# Side-chain changes in a minibinder against a bacterial reductase

The starting design is an 89-residue minibinder that lays a helix and a small β-sheet against bacterial 3-oxoacyl-[acyl-carrier-protein] reductase, an enzyme of fatty acid synthesis.

Target sequence: MGNAGQANYAAAKAGLIGFTKAVAKEVASRNVTANAIAPGLVRTEMTADLTEQQEQAVLLLVPLGGPATPEQIAPAAVFLASEEASYITGMVLPVDGGLVMH

Starting binder sequence: MSEITIKSTPEKPDNVDFEGTKDPEAKILLEIALVIMKKLGEELGPAEFDMGQRKIKTKKGERPVAILDVKPKSPKFPDVIIILLLREQ

Predicted complex (target, then binder):
């Protein structure tokens, strides 16, 4: 008997993975790869500065600290667009500072 | 030429309207996508970018994803699709 939280997490993960794989399958015959980047907590112009309490929560949840900036996410996209990544498709790549480690 | 062209995909009837959405996740994805497109233009040279938004059904409800279709002008770089999605905890 699993926890309700574990069941919800597994179902959400399967949905995102399923979508990414479906896109990858649809475009593979055209020699196009399709991969997902899944950022964790990200500081953007749309987010306010964190309170002290929020900062402490981030430190407990994100081993590398954070939140990330978009500039820390973008290099993953550069790699996935490179020729060196041409055999990678249908993957979901977390870029989250260790927020979710499984 | 260092210009980046953004188009919607013509085969999808859905309108992508980032200004019309109140969804903070979609706005975060847009900001990340803009930085990615800028960086890809610097690394790949001239490229065509099509950016769209879709909603994916999950058990927690519908979640936005951004879909970037990247078509570099240089034949040295492959066409790719980059999907951005925010993970749930």
């Amino acid at each position: 008997m699993g926890n309700a939280g574990q069941a919800n997490y597994a179902a959400a993960k399967a949905g995102l993975i399923g979508f990414t794989k479906a896109v990858a399958k649809e475009v593979a015959s055209r020699n196009v790869t399709a991969n997902a980047i899944a950022p964790g907590l990200v500081r953007t112009e749309m987010t306010a500065d964190l309170t002290e309490q929020q900062e402490q929560a981030v430190l407990l949840l994100v081993p590398l600290g954070g939140p990330a900036t978009p500039e820390q996410i973008a290099p993953a996209a550069v790699f996935l667009a490179s020729e060196e990544a041409s055999y990678i498709t249908g993957m979901v790549l977390p870029v989250d500072g260790g927020l979710v480690m499984h | 030429m260092s210009e980046i062209t953004i188009k919607s995909t013509p085969e999808k009837p859905d309108n992508v309207d980032f200004e019309g959405t109140k969804d903070p996740e979609a706005k975060i994805l847009l900001e990340i996508a803009l930085v990615i497109m800028k960086k890809l233009g610097e690394e790949l040279g001239p490229a065509e970018f099509d950016m769209g938004q879709r909603k994916i059904k999950t058990k927690k409800g519908e979640r936005p994803v951004a879909i970037l279709d990247v078509k570099p002008k240089s034949p040295k770089f492959p066409d790719v699709i980059i999907i951005l999605l925010l993970r749930e905890q």

The binder's third strand extends the target's sheet, with binder Ile81, Ile83 and Leu85 making backbone hydrogen bonds along target Thr33, Asn35 and Ile37. On one side of this seam, the binder's sheet covers the target helix bearing Leu16, Phe19 and Val23. On the other, the binder's first helix rests against target Pro70, Ala74 and Val78 and reaches the target loop around Met46.

All structures and binding outcomes here are computed predictions, not experimental observations. Each mutant is made from, and compared with, the best binder so far, called the working design.

Mutant 1. Consider p.Glu31Asn with p.Leu40Ser, a pair predicted to worsen binding greatly. In the working design, both positions lie on the binder's first helix, Glu31 against target Thr44 and Met46, and Leu40 against target Val78. The mutant cannot be placed reliably on the target. Shortening both side chains may leave these surfaces uncovered, but neither change is tested alone.

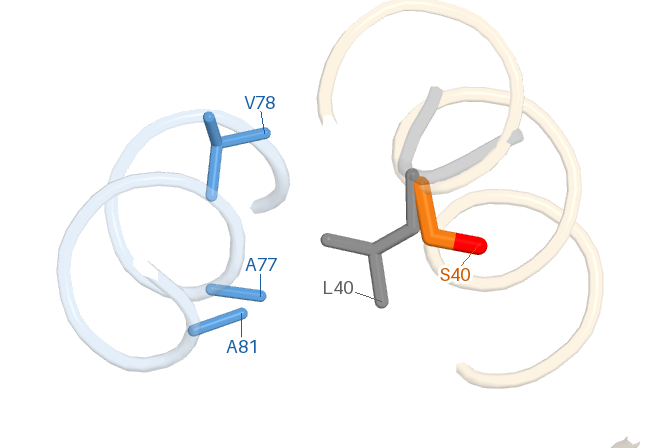
The p.Leu40Ser change, overlaid on the earlier design's pose, with the old side chain in gray, the new one in orange and target Ala77, Val78 and Ala81 in blue. These views use one predicted model apiece and draw its polar contacts as dashes; the discussion ignores those that don't recur across predictions.

Mutant 2. If p.Leu84Phe is introduced, binding is expected to weaken sharply. Leu84, on the binder's third strand, rests against target Ile37. Phenylalanine keeps that contact, and binder Pro78 gains one with target Glu83, so the contacts do not explain the loss. A rigid ring may fit the seam less comfortably than leucine.

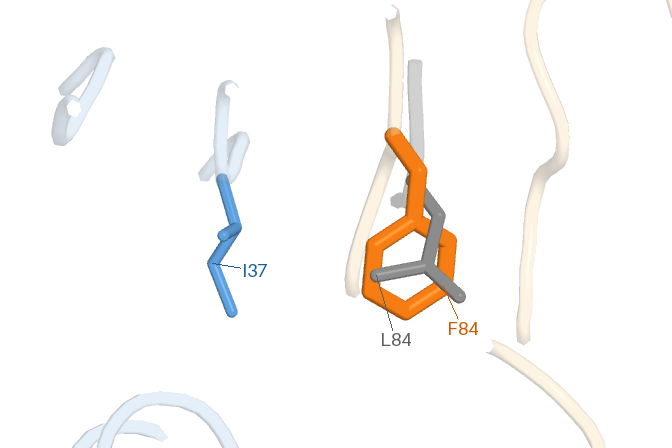
The p.Leu84Phe change beside target Ile37.

Mutant 3. Consider p.Ile82Met with p.Ile83Val. Relative to the working design, predicted affinity is greatly lowered. These neighbours point to opposite faces of the binder's third strand: Ile82 toward target Ile37 and Leu80, and Ile83 toward target Phe19, Thr20, Val23 and Ala36. No dependable pose emerges for the mutant. Methionine gives up the β-branching that favors strands, while valine offers less hydrophobic bulk, and either could be responsible.

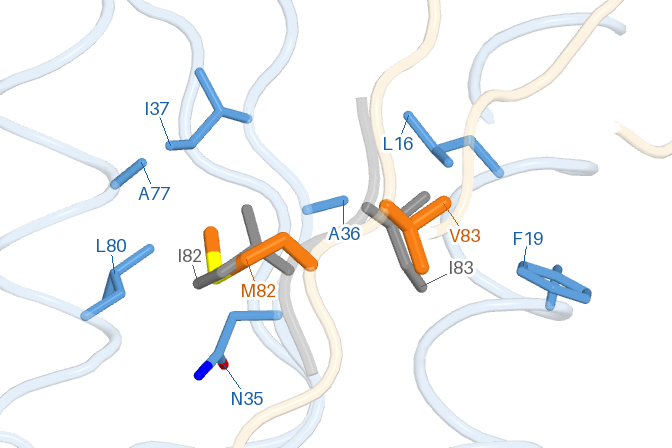
The p.Ile82Met and p.Ile83Val changes among target Phe19, Ala36, Ile37 and Leu80.

Mutant 4. Judged against the working design, p.Val35Phe confers much weaker predicted binding. Val35, on the binder's first helix, fits against Pro70 and Glu71 at the start of a target helix. With phenylalanine, the binder's placement becomes uncertain, possibly because the helices approach too closely to admit a ring.

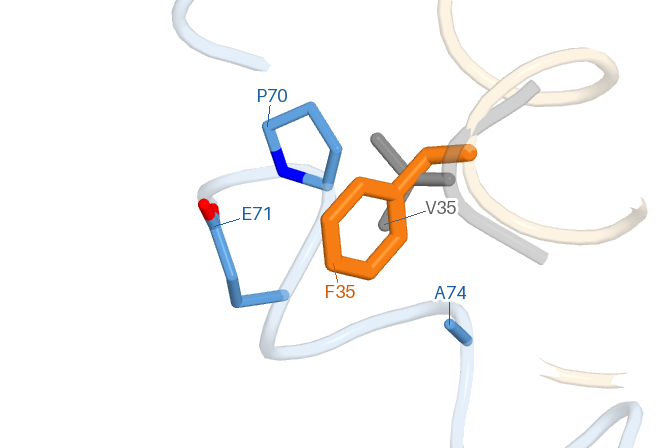
The p.Val35Phe change beside target Pro70, Glu71 and Ala74.

Mutant 5. When p.Val80Leu with p.Leu84Met is set against the working design, the predicted advantage lies heavily with the working design. On the binder's third strand, Val80 meets target Ala81 and Leu84 meets target Ile37. The mutant has no trustworthy bound arrangement. Both replacements are hydrophobic, which suggests that shape also matters at one or both sites.

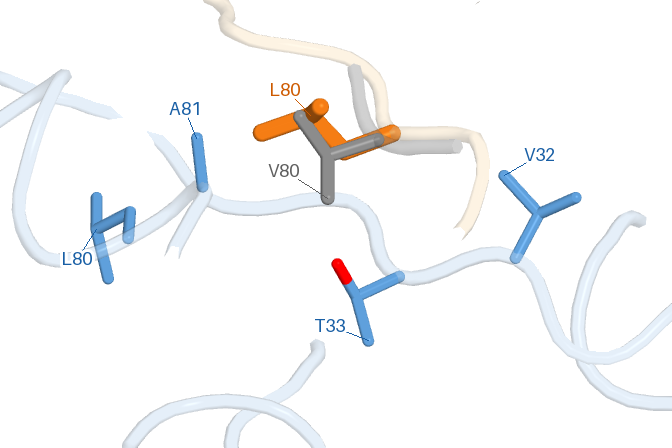
The p.Val80Leu change near target Val32, Thr33, Leu80 and Ala81.

Mutant 6. The mutant carrying p.Lys39Asp and p.Ile83Arg is predicted to be strongly affinity-reducing. Lys39, on the binder's helix, lies along target Ala74 and Val78, which the shorter aspartate only grazes. Binder Arg83 retains the strand's backbone hydrogen bonds and most of isoleucine's partners but loses target Thr20, while binder Val35 gains target Ala74. The likely cost is charge held close to nonpolar surfaces, though the two changes cannot be separated.

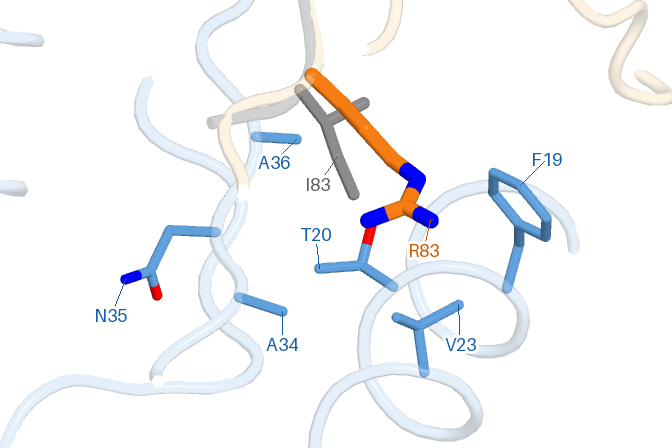
The p.Ile83Arg change among target Phe19, Thr20, Val23 and Ala36.

Mutant 7. Consider p.Lys60Ala with p.Glu88Leu, a pair predicted to improve binding greatly. Both sit in binder loops, where neither original residue touches the target consistently. Binder Ala60 makes no lasting contact here either, but Leu88 settles against target Gly40 and Leu41. Elsewhere, binder Ile28 gains target Met46, and binder Ile32 loses target Pro39. The leucine's new hydrophobic contact is a plausible explanation, although no mutant isolates it. Both changes enter the working design.

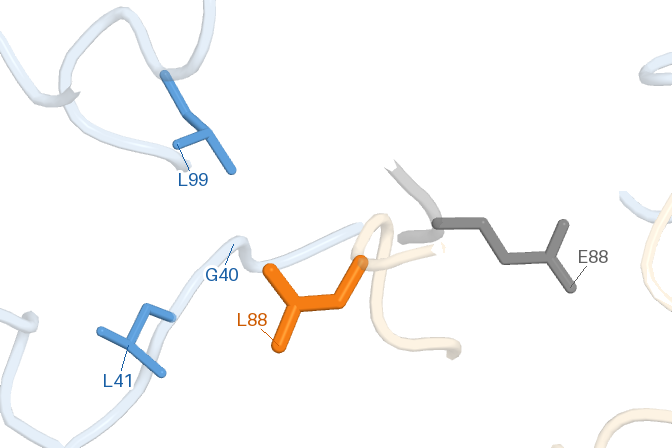
The p.Glu88Leu change near target Gly40, Leu41 and Leu99, with the old binder overlaid on the new pose.

Mutant 8. If p.Leu86Lys is introduced, binding is expected to become far weaker. Binder Leu86, just beyond the third strand, covers target Pro39. The lysine mutant finds no convincing pose. Proline's ring is a nonpolar surface, and burying a charged amine beside it would probably be costly.

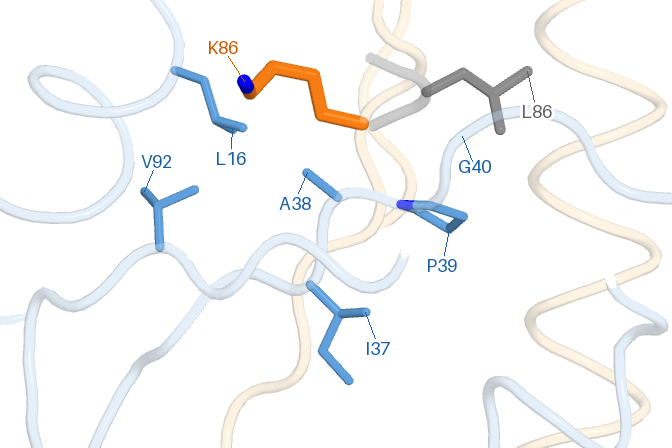
The p.Leu86Lys change, overlaid on the earlier design's pose, near target Ile37, Ala38, Pro39 and Gly40.

Mutant 9. Consider p.Ile81Met. Relative to the working design, computed affinity falls steeply. Binder Ile81 pairs with the target strand through its backbone while its side chain nests among target Val23, Val27, Val32 and Ala34. The mutant's placement is too doubtful to give contacts. This pocket seems to prefer a compact, branched side chain to a flexible one of similar volume.

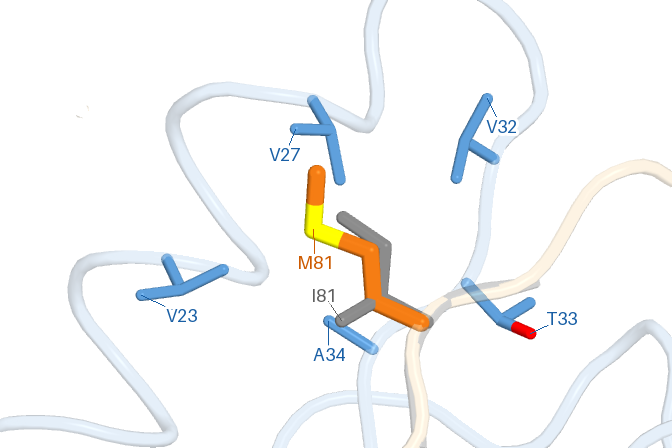
The p.Ile81Met change among target Val23, Val27, Val32 and Ala34.

Mutant 10. Judged against the working design, p.Arg54Val with p.Gln89Asn confers greatly diminished binding in the prediction. Arg54, on the binder's first strand, only brushes target Ala4 and Phe19, whereas valine sits firmly against that phenylalanine. At the binder's C-terminus, Gln89 has no regular partner, and asparagine just reaches target Tyr9. These contacts do not account for the loss, and they show that added packing need not mean a better design.

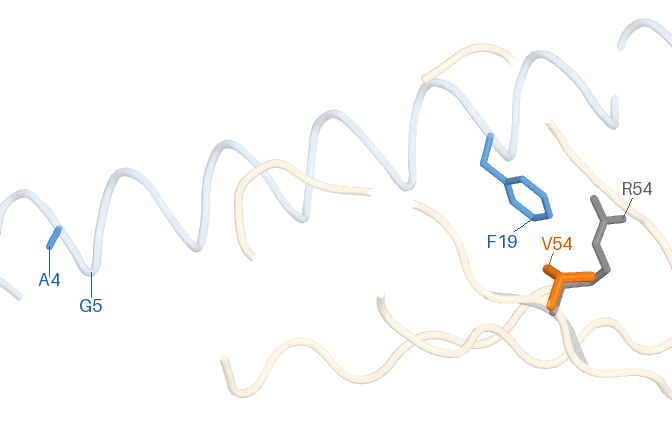
The p.Arg54Val change near target Ala4, Gly5 and Phe19.

Mutant 11. Comparing p.Lys27Phe plus p.Ile81Tyr with the working design gives the working design a large predicted advantage. Lys27, on the binder's helix, leans on target Met46, and binder Ile81 fills the target's valine-lined pocket. The mutant cannot be positioned with confidence. Tyrosine may overfill a site where methionine also fares badly, but the helix change could contribute too.

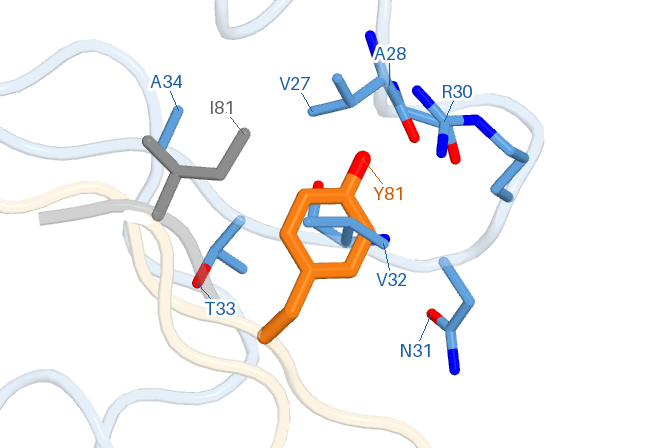
The p.Ile81Tyr change, overlaid on the earlier design's pose, near target Val27, Val32, Thr33 and Ala34.

Mutant 12. The p.Pro24Trp mutant is predicted to be roughly affinity-neutral. Pro24, early in the binder's first helix, makes only glancing contact with target Met46, and tryptophan does the same. Bulk appears to be tolerated at this rim position without adding useful packing. The working design keeps its proline.

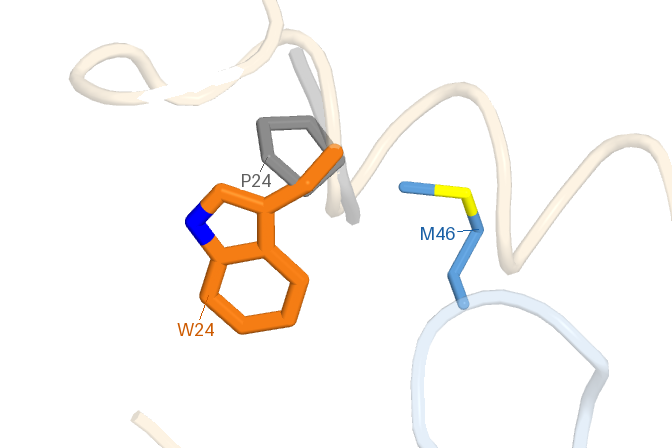
The p.Pro24Trp change beside target Met46.

Mutant 13. Consider p.Thr58Tyr, which is expected to worsen binding severely. Thr58, in a binder loop, lightly touches target Ala11 and Ala12. No reliable complex is obtained with tyrosine. A light contact need not imply spare room, and the ring may crowd the target helix or distort the binder loop.

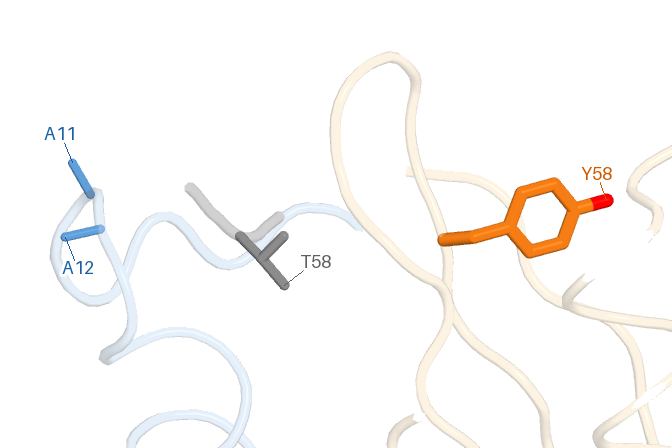
The p.Thr58Tyr change, overlaid on the earlier design's pose, beside target Ala11 and Ala12.

Mutant 14. If p.Ile56Leu is introduced, binding is predicted to improve. Ile56, on the binder's first strand, contacts target Leu16 and Phe19. Leucine keeps both and adds target Gly15. Its branch lies farther from the backbone, which may let it reach the hollow that glycine leaves on a helix. Binder Ile32, Leu85 and Arg87 also pick up target Pro39, Ala12 and Gly40, respectively, while binder Val65 loses target Phe19. The change is carried into the working design.

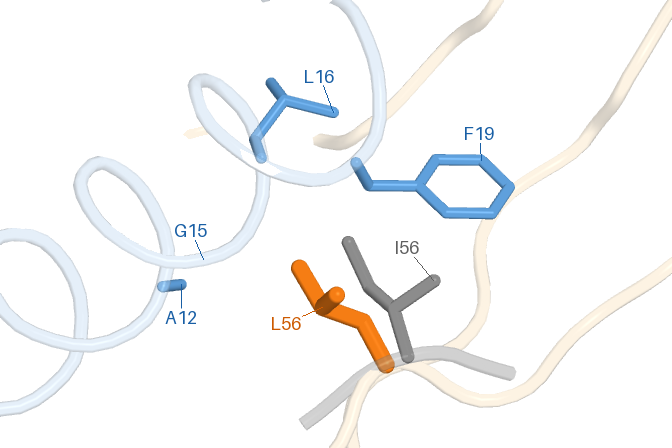
The p.Ile56Leu change against target Ala12, Gly15, Leu16 and Phe19.

Mutant 15. Consider p.Ile28Thr. Relative to the working design, modelled affinity is much lower. Ile28, on the binder's helix, now rests on target Thr47, whereas threonine meets target Thr44 instead. Farther away, binder Thr58, Ala60 and Leu85 lose their contacts with target Ala11, Asn8 and Ala12, respectively. The smaller, more polar side chain may subtly alter how the whole binder is seated.

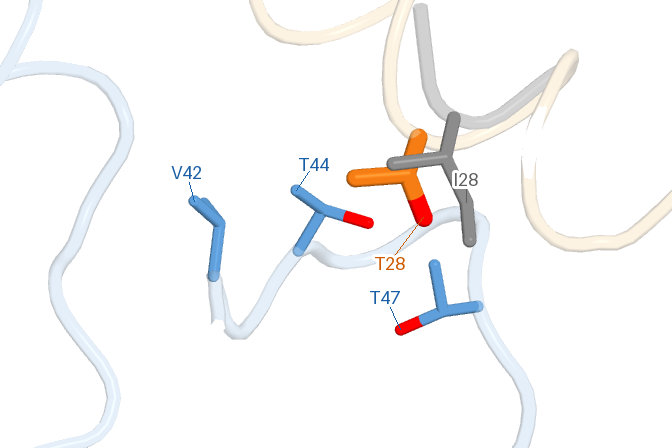
The p.Ile28Thr change near target Val42, Thr44 and Thr47.

Mutant 16. Judged against the working design, p.Ile28His with p.Leu56Trp confers diminished predicted binding. Binder His28 trades target Thr47 for Val42 and Thr44, forming a hydrogen bond to the latter. Binder Trp56 keeps target Gly15 and Phe19 but loses Leu16. Other contacts rearrange: binder Leu88 gains target Tyr9, for example, while binder Thr58 and Leu85 again part from target Ala11 and Ala12. The new hydrogen bond apparently does not offset the altered packing, though neither change can be singled out.

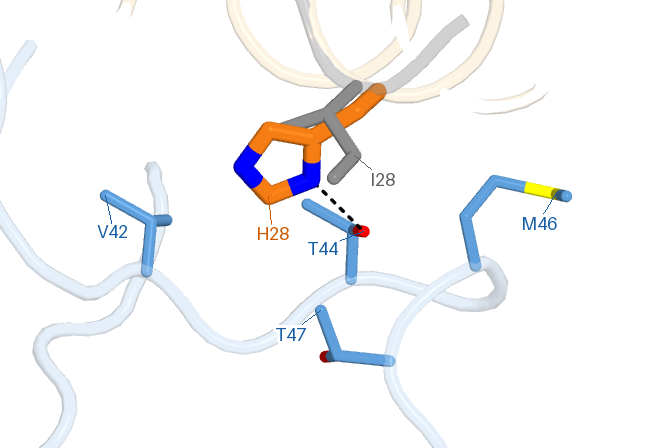
The p.Ile28His change among target Val42, Thr44, Met46 and Thr47.

Mutant 17. Between p.Leu85Gln and the working design, predicted binding favors the working design by a wide margin. Binder Leu85, on the third strand, lies against target Ala12 and Leu16 and shares a backbone hydrogen bond with target Ile37. Glutamine holds no persistent contact, and the binder shifts, separating its Glu31, Pro78 and Ile81 from target Glu45, Ser82 and Val27, respectively. A polar amide probably cannot replace leucine as the anchor for this end of the strand.

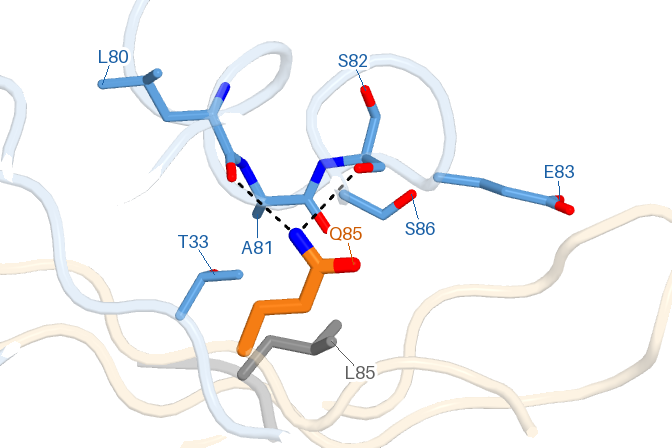
The p.Leu85Gln change, with the old binder overlaid on the new pose and target Thr33, Leu80, Ala81, Ser82, Glu83 and Ser86 drawn.

The best design overall carries p.Ile56Leu, p.Lys60Ala and p.Glu88Leu. It is predicted to bind far better than the starting design, and its interface is modelled with confidence.

Final binder sequence: MSEITIKSTPEKPDNVDFEGTKDPEAKILLEIALVIMKKLGEELGPAEFDMGQRKLKTKAGERPVAILDVKPKSPKFPDVIIILLLRLQ

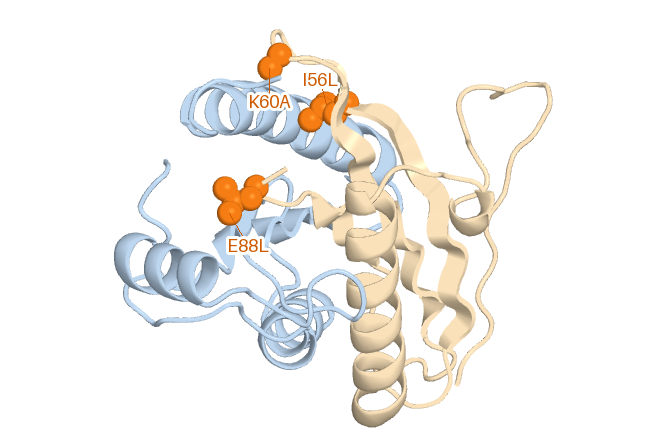
The whole final complex, with the target in pale blue, the binder in pale orange and the side chains that differ from the start as orange spheres.

For this target, the predictions favor a binder strand that pairs with target Thr33 through Ile37 and presents branched aliphatic side chains on both faces. Binder Ile81, Ile83 and Leu85 face the target helix bearing Phe19, while binder Ile82, Leu84 and Leu86 cover target Ile37 and Pro39. Every mutant altering this stretch fares much worse, even when the replacements are hydrophobic. Just beyond it, binder Arg87 forms a salt bridge with target Asp96, and binder Leu88 reaches target Leu41, Leu99 and Met101 in the final complex. That leucine is favored together with binder Ala60, which ends up against target Asn8.

Around the strand, the predictions favor leucine at binder position 56, over target Gly15, Leu16 and Phe19, and a binder helix that keeps Ile28 and the compact Val35, with long side chains covering target Val78. They argue against aromatic rings at binder positions 35, 58 and 84, methionine at 81, and polar or charged side chains at 28, 85 and 86. The favored approach is to preserve the paired strand and refine the hydrophobic fit around it.